Nanobody variants against a Mycoplasmopsis thioredoxin

A tryptophan on a strand of Mycoplasmopsis thioredoxin marks the site considered here, which also takes in a neighbouring strand, loops and part of a helix. Structures and effects alike are computed, not measured: each verdict reflects how a predicted interface is rated.

Target sequence: MFQEINTDEFKQNVLPNNKGKFILVFHALWCPPCRQFKNPLTELAEKDGVQVYRINVDENPSLAAEYRVSSIPAWFIYNNGEVAYNGGGYLPYEEIKKVFDSVK

Starting nanobody: QVQLVESGGGLVQAGGSLRLSCAASGRTDSLGSVGWFRQAQGKEREFVATIGWIVDRTYYTNSVKGRFTISRDDATNTVYLQMNSLKPEDTAIYYCAASRSYFGDGDIREGNFDYWGQGTQVTVSS

The two are predicted to dock like this:
Amino acid sequence: MFQEINTDEFKQNVLPNNKGKFILVFHALWCPPCRQFKNPLTELAEKDGVQVYRINVDENPSLAAEYRVSSIPAWFIYNNGEVAYNGGGYLPYEEIKKVFDSVK
Amino acid sequence: QVQLVESGGGLVQAGGSLRLSCAASGRTDSLGSVGWFRQAQGKEREFVATIGWIVDRTYYTNSVKGRFTISRDDATNTVYLQMNSLKPEDTAIYYCAASRSYFGDGDIREGNFDYWGQGTQVTVSS
Repeated sequence: MFQEINTDEFKQNVLPNNKGKFILVFHALWCPPCRQFKNPLTELAEKDGVQVYRINVDENPSLAAEYRVSSIPAWFIYNNGEVAYNGGGYLPYEEIKKVFDSVK
Repeated sequence: QVQLVESGGGLVQAGGSLRLSCAASGRTDSLGSVGWFRQAQGKEREFVATIGWIVDRTYYTNSVKGRFTISRDDATNTVYLQMNSLKPEDTAIYYCAASRSYFGDGDIREGNFDYWGQGTQVTVSS
């Protein structure tokens, strides 16, 4: 499932209730590689059943600062309530899937 | 936690080739990006090339594109920098560096890397 969320939704609903593995992505509308990354992320959500959460940095600047996001797209793979792996930049579907599957 | 050991440096004539090796040991399962930086005498350390530890993507600084190739051997946890068509301006200490984060396309900076080797000297004579 691919969802655009805000800070309150992430902190009040996602983090407390999702003990599994998911990916959190920071983006902005003005960011061409972020727009390109939507297709691989959608594929990950639809083909592999991955929970994908996306946060707009212009609408959620405090959360972006908390995660020390300095460039976008920035992505964080959670496992059991903790960040287990992170990175930045566009990846095609096969590569982001490979990274997601590597987190145990 | 992670140790990086470079080898393969030396003296070579302009137009020649060298292959640098970076053997990684310790807790290498958590690495995102591994790469090479270099520092010429009197200059700041600059980015040369990176490769993803899991991700099969490479990035190069413009001055080495087409001449240098970064690769990795997963069986030995080793990253290589094949340097061809070497020029005197390639003379520098070459450092292997690794980060817990994966870095895609963009401005790759030394401050983003957590682990560093001790460096290996490459000298290219004219």

Numbering runs sequentially along each chain, not by an antibody scheme. At the start, the nanobody's CDR3 pairs backbone to backbone with target Asn86 and Gly88 and rests against target Trp75, while CDR2 meets the helix at target Glu95 and Lys98. Every replacement is made in the running best, initially the starting nanobody.

1. Q: Ser30, in CDR1, has no steady contact with the target. What does arginine in place of Ser30 do?

A: It is predicted to be beneficial and joins the running best. Arg30 lies against target Ala84 and hydrogen-bonds to its backbone. A flexible polar side chain may suit this spot, though the new bond need not be the whole reason.

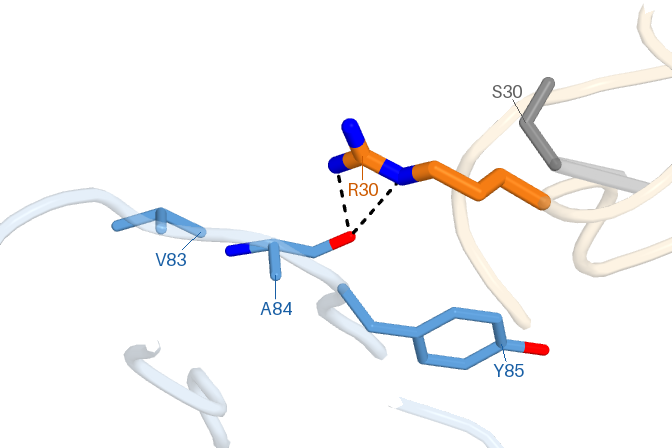
Arginine (orange) in place of Ser30 (gray), with target Val83, Ala84 and Tyr85 in blue. Throughout, dashed lines are the polar contacts of just the one model drawn; the description keeps to bonds found in a majority of the models.

2. Q: Leu31, also in CDR1, only grazes target Tyr85. How does tyrosine in place of Leu31 fare?

A: Affinity is expected to fall sharply, so leucine stays. Tyr31 makes a backbone hydrogen bond to target Tyr85, which does not explain the loss. The ring may disturb the loop's own shape.

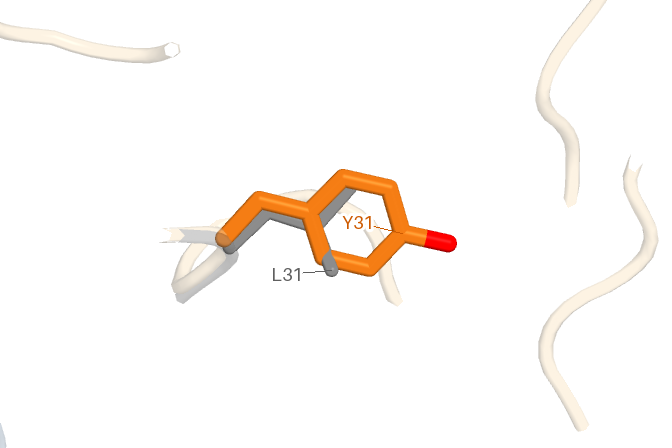
Tyrosine in place of Leu31, with no target residue near enough to draw.

3. Q: Arg30 touches target Ala84 and bonds to its backbone. What follows from tyrosine in place of Arg30?

A: The variant is predicted to be strongly deleterious and is set aside. No reliable binding arrangement emerges, so its contacts cannot be read. A rigid aromatic ring may fit poorly here.

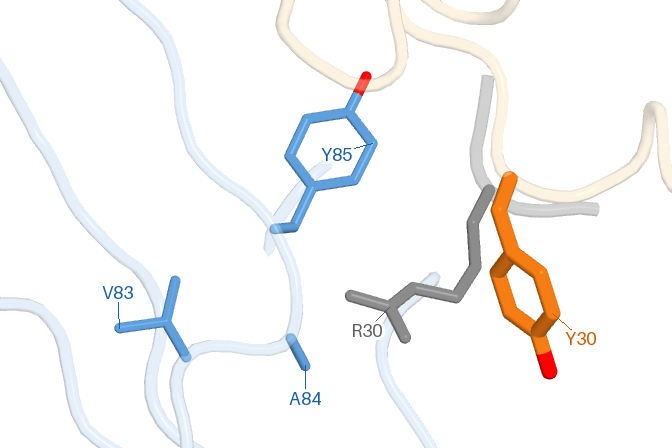
Tyrosine in place of Arg30, beside target Val83, Ala84 and Tyr85.

4. Q: Tyr102, in CDR3, rests on target Trp75 and Leu91, and its backbone pairs with target Asn86 and Gly88. What is the effect of glutamine in place of Tyr102?

A: This is expected to reduce affinity, and tyrosine remains. Gln102 keeps the backbone pairing and the Trp75 contact but trades target Leu91 for Tyr85. The nanobody's Val55 also leaves Leu91, while its Arg57 reaches that residue and forms a salt bridge with target Glu95. Those gains apparently cannot offset the loss of tyrosine's fit.

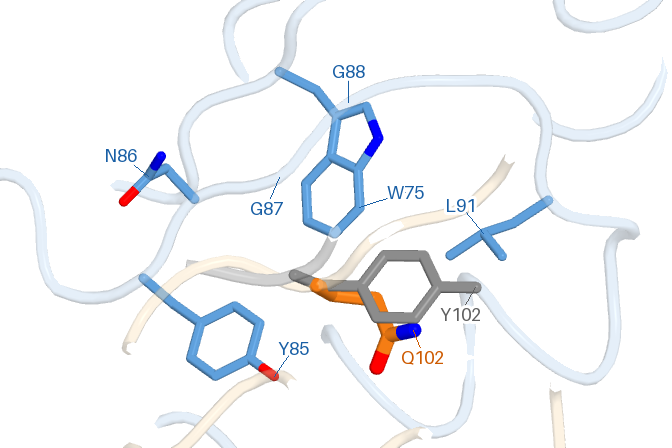
Glutamine in place of Tyr102, with target Trp75, Leu91 and Tyr85 through Gly88.

5. Q: Asp56, in CDR2, lightly touches target Glu95 and Lys98. What about asparagine in place of Asp56?

A: The replacement is predicted to be neutral and is not adopted. Asn56 bonds to target Glu95 through its backbone, which needs no particular side chain. Removing the charge may ease repulsion from Glu95 while giving up attraction to Lys98.

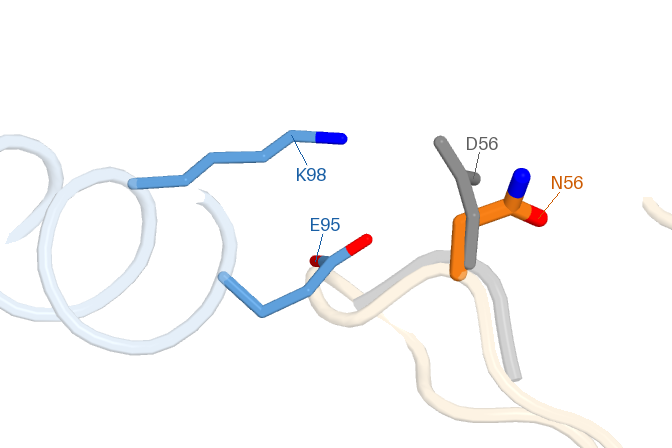
Asparagine in place of Asp56, near target Glu95 and Lys98.

6. Q: Arg100, in CDR3, just brushes target Asn86. How does tyrosine in place of Arg100 compare?

A: It is expected to enhance affinity, and this variant becomes the running best. Tyr100 touches Asn86 just as faintly, so the contacts offer no explanation. An effect on the loop's conformation is possible.

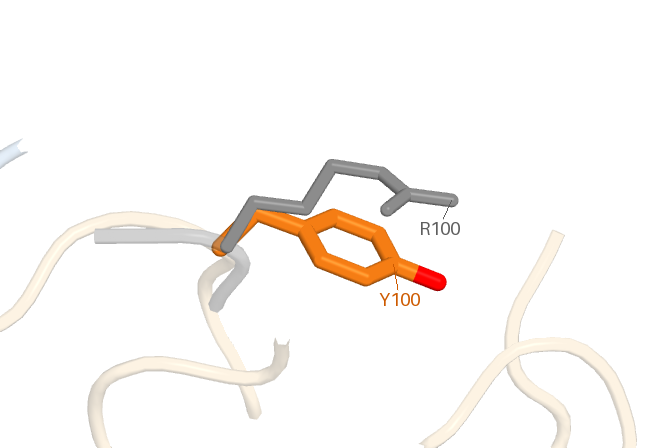
Tyrosine in place of Arg100, with no target residue within drawing range.

7. Q: Arg30 hydrogen-bonds to the backbone of target Ala84. What happens with valine in place of Arg30?

A: A strongly deleterious effect is predicted, so arginine is kept. Val30 loses the bond and only skims target Tyr85. With the tyrosine result, this suggests that the position disfavors largely hydrophobic side chains.

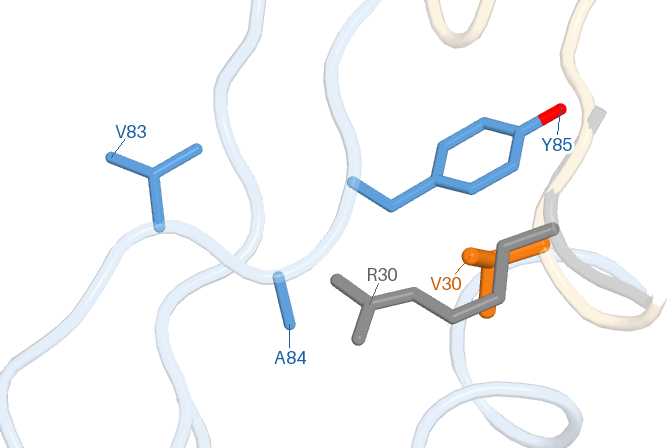
Valine in place of Arg30, beside target Val83, Ala84 and Tyr85.

8. Q: Arg57, in CDR2, makes glancing contact with target Leu91 and Pro92. What does isoleucine in place of Arg57 bring?

A: The prediction is beneficial, and Ile57 enters the running best. It settles against target Glu95. A glutamate has a nonpolar stem beneath its charge, and a compact hydrophobic side chain may cover that better than a mobile arginine does.

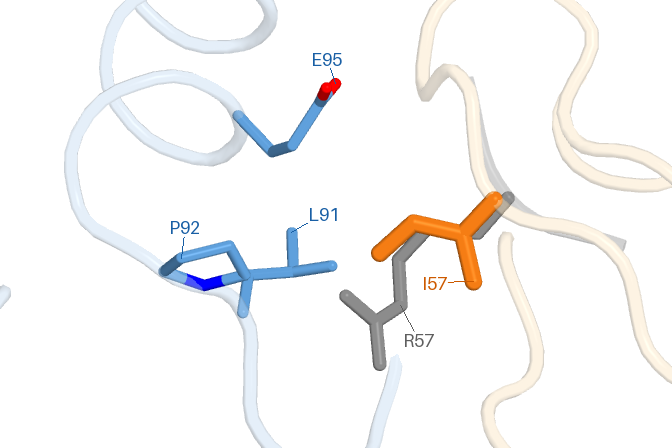
Isoleucine in place of Arg57, with target Leu91, Pro92 and Glu95.

9. Q: Phe103, in CDR3, hardly touches target Gly88. What comes of lysine in place of Phe103?

A: Affinity is expected to stay about the same, and phenylalanine is retained. Lys103 is equally marginal at Gly88. That such different side chains fare alike suggests this one contributes little to the interface.

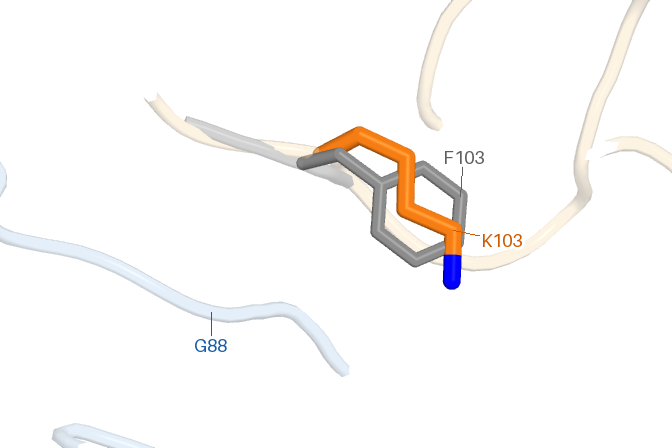
Lysine in place of Phe103, near target Gly88.

10. Q: Ile57 sits against target Glu95. How does threonine in place of Ile57 perform?

A: It is expected to reduce affinity greatly, leaving the running best unchanged. Thr57 only grazes target Leu91. The nanobody also loses the hydrogen bonds from its Asp56 backbone to target Glu95 and from its Asp107 to target Ser71. Threonine branches like isoleucine but is smaller and polar, so nonpolar bulk probably helps seat the loop.

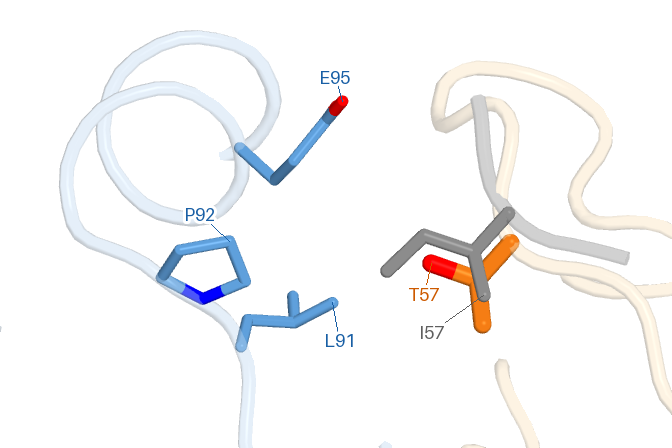
Threonine in place of Ile57, with target Leu91, Pro92 and Glu95.

11. Q: Tyr102 lies on target Trp75 and Leu91 and pairs with the target backbone. What results from methionine in place of Tyr102?

A: Methionine is predicted to be highly deleterious and is dropped. It keeps the pairing and the Trp75 contact, touching target Tyr85 instead of Leu91, but the nanobody shifts. Its Ile54 loses a backbone hydrogen bond to target Lys98, and its Val55 leaves target Leu91 and Glu95. Hydrophobicity alone seems insufficient to hold the arrangement.

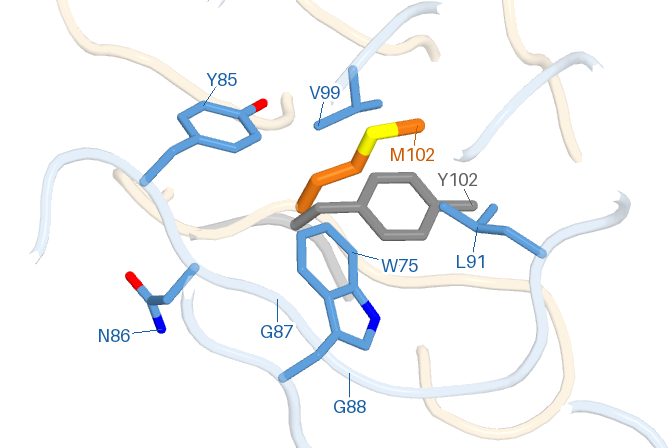
Methionine in place of Tyr102, with target Trp75, Tyr85, Leu91 and Val99 among those drawn.

12. Q: In the running best, the backbone of Leu31 hydrogen-bonds to target Tyr85. What does isoleucine in place of Leu31 do?

A: A large loss of affinity is expected, so Leu31 stays. Ile31 barely reaches Tyr85. The nanobody's Ile54 also loses Tyr85, and its Tyr102 swaps target Trp75 for Tyr85. Since both an isomer and a ring fare badly, leucine's particular shape may help organize the loops.

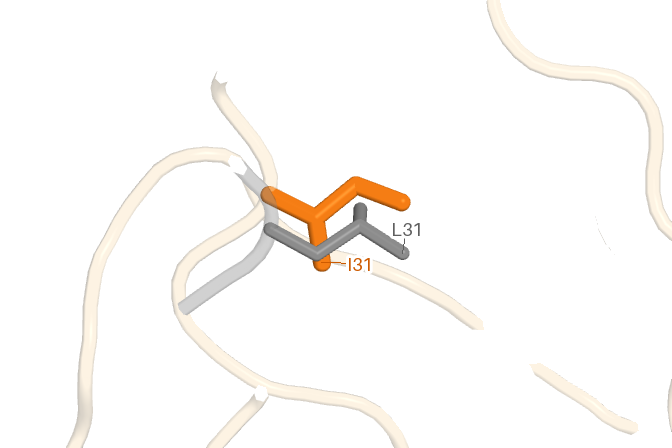
Isoleucine in place of Leu31, with no target residue close enough to show.

13. Q: Tyr102 contacts target Trp75 and Leu91, with backbone bonds to target Asn86 and Gly88. How does serine in place of Tyr102 fare?

A: This variant is predicted to be severely deleterious and is not kept. The modelled complex is too uncertain to assign contacts. Serine offers a hydroxyl but is probably far too small to cover the hydrophobic patch.

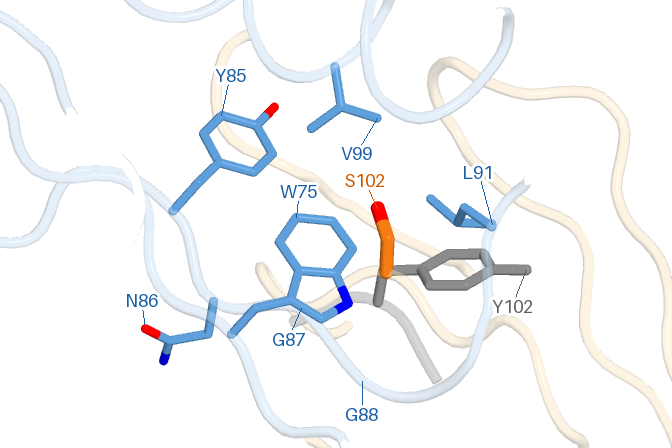
Serine in place of Tyr102, with target Trp75, Leu91, Val99 and Tyr85 through Gly88.

14. Q: Arg30 rests on target Ala84 and bonds to its backbone. What is the effect of asparagine in place of Arg30?

A: It is predicted to be neutral, and arginine carries on. Asn30 only brushes target Tyr85, so neither the Ala84 bond nor the positive charge appears essential. Polar character may matter more, although the contacts do not explain why serine trails arginine while asparagine matches it.

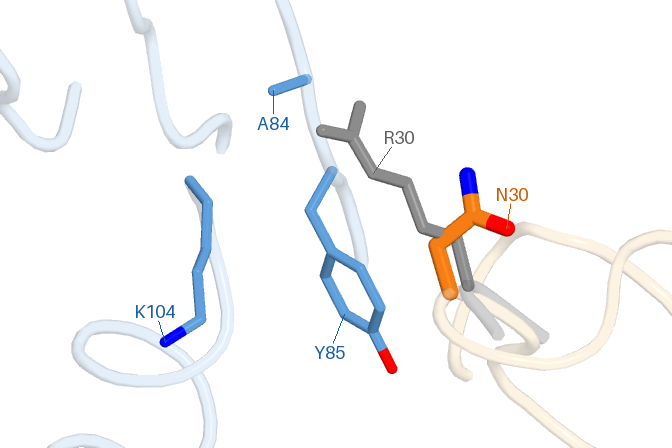
Asparagine in place of Arg30, with target Ala84, Tyr85 and Lys104.

15. Q: Tyr102 has its ring on target Trp75 and Leu91 and its backbone paired with target Asn86 and Gly88. What follows from phenylalanine in place of Tyr102?

A: Affinity is expected to drop steeply, and tyrosine is retained. Phe102 preserves all those contacts, and the nanobody's Ile57 even gains target Leu91, so the contacts leave the loss unexplained. The missing hydroxyl presumably matters, though no target partner for it is evident.

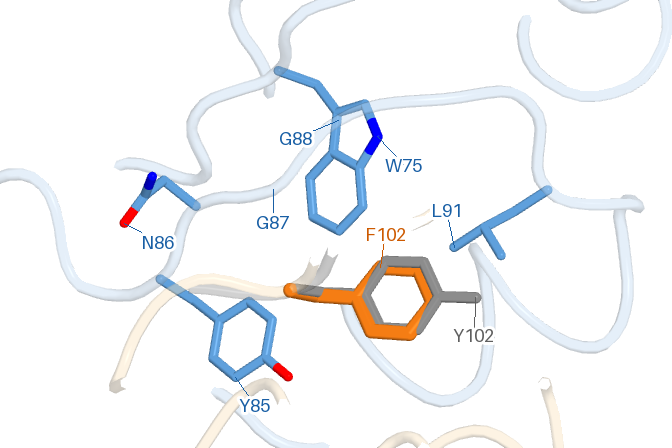
Phenylalanine in place of Tyr102, with target Trp75, Leu91 and Tyr85 through Gly88.

16. Q: Val55, in CDR2, nestles against target Leu91 and Glu95. What about isoleucine in place of Val55?

A: The predicted effect is neutral, so valine stays. Ile55 keeps those contacts and also reaches target Trp75 and Val99. There seems to be room for the extra carbon but little to gain from it.

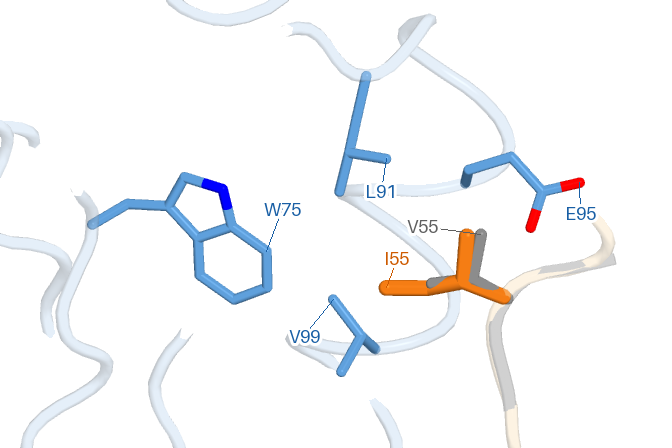
Isoleucine in place of Val55, with target Trp75, Leu91, Glu95 and Val99.

The best design overall carries Arg30, Ile57 and Tyr100. It is expected to have much higher affinity than the starting nanobody, and its interface is modelled with confidence.

Final nanobody: QVQLVESGGGLVQAGGSLRLSCAASGRTDRLGSVGWFRQAQGKEREFVATIGWIVDITYYTNSVKGRFTISRDDATNTVYLQMNSLKPEDTAIYYCAASYSYFGDGDIREGNFDYWGQGTQVTVSS

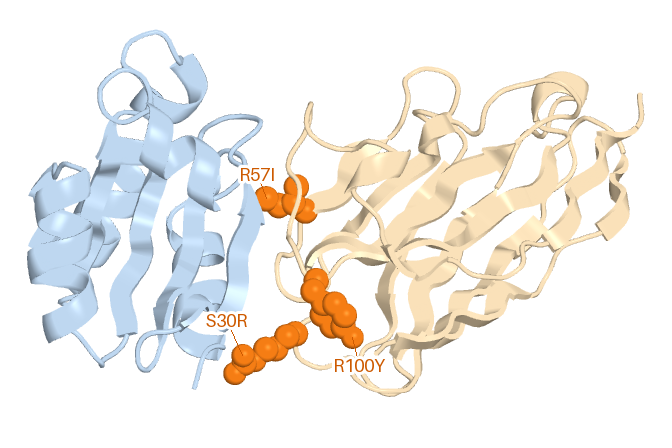
The final complex, with the target pale blue, the nanobody pale orange and the side chains that differ from the start as orange spheres.

For this target, the predictions favor a CDR3 whose Tyr102 covers target Trp75 and Leu91. The backbones of Tyr102 and Gly104 pair with the target strand, while Ser101 and Asp107 hydrogen-bond to target Asn86 and Ser71. Along the helix, they favor hydrophobic CDR2 side chains: Ile54 against target Tyr85, Lys98 and Val99, valine or isoleucine at 55, and isoleucine at 57 against target Glu95. In CDR1 they favor arginine or asparagine at 30 and leucine at 31. Tyrosine is preferred to arginine at 100 for unclear reasons, and positions 56 and 103 tolerate the charge changes tried. The predictions argue against tyrosine or valine at 30, tyrosine or isoleucine at 31, threonine at 57, and every replacement tried for Tyr102, even phenylalanine.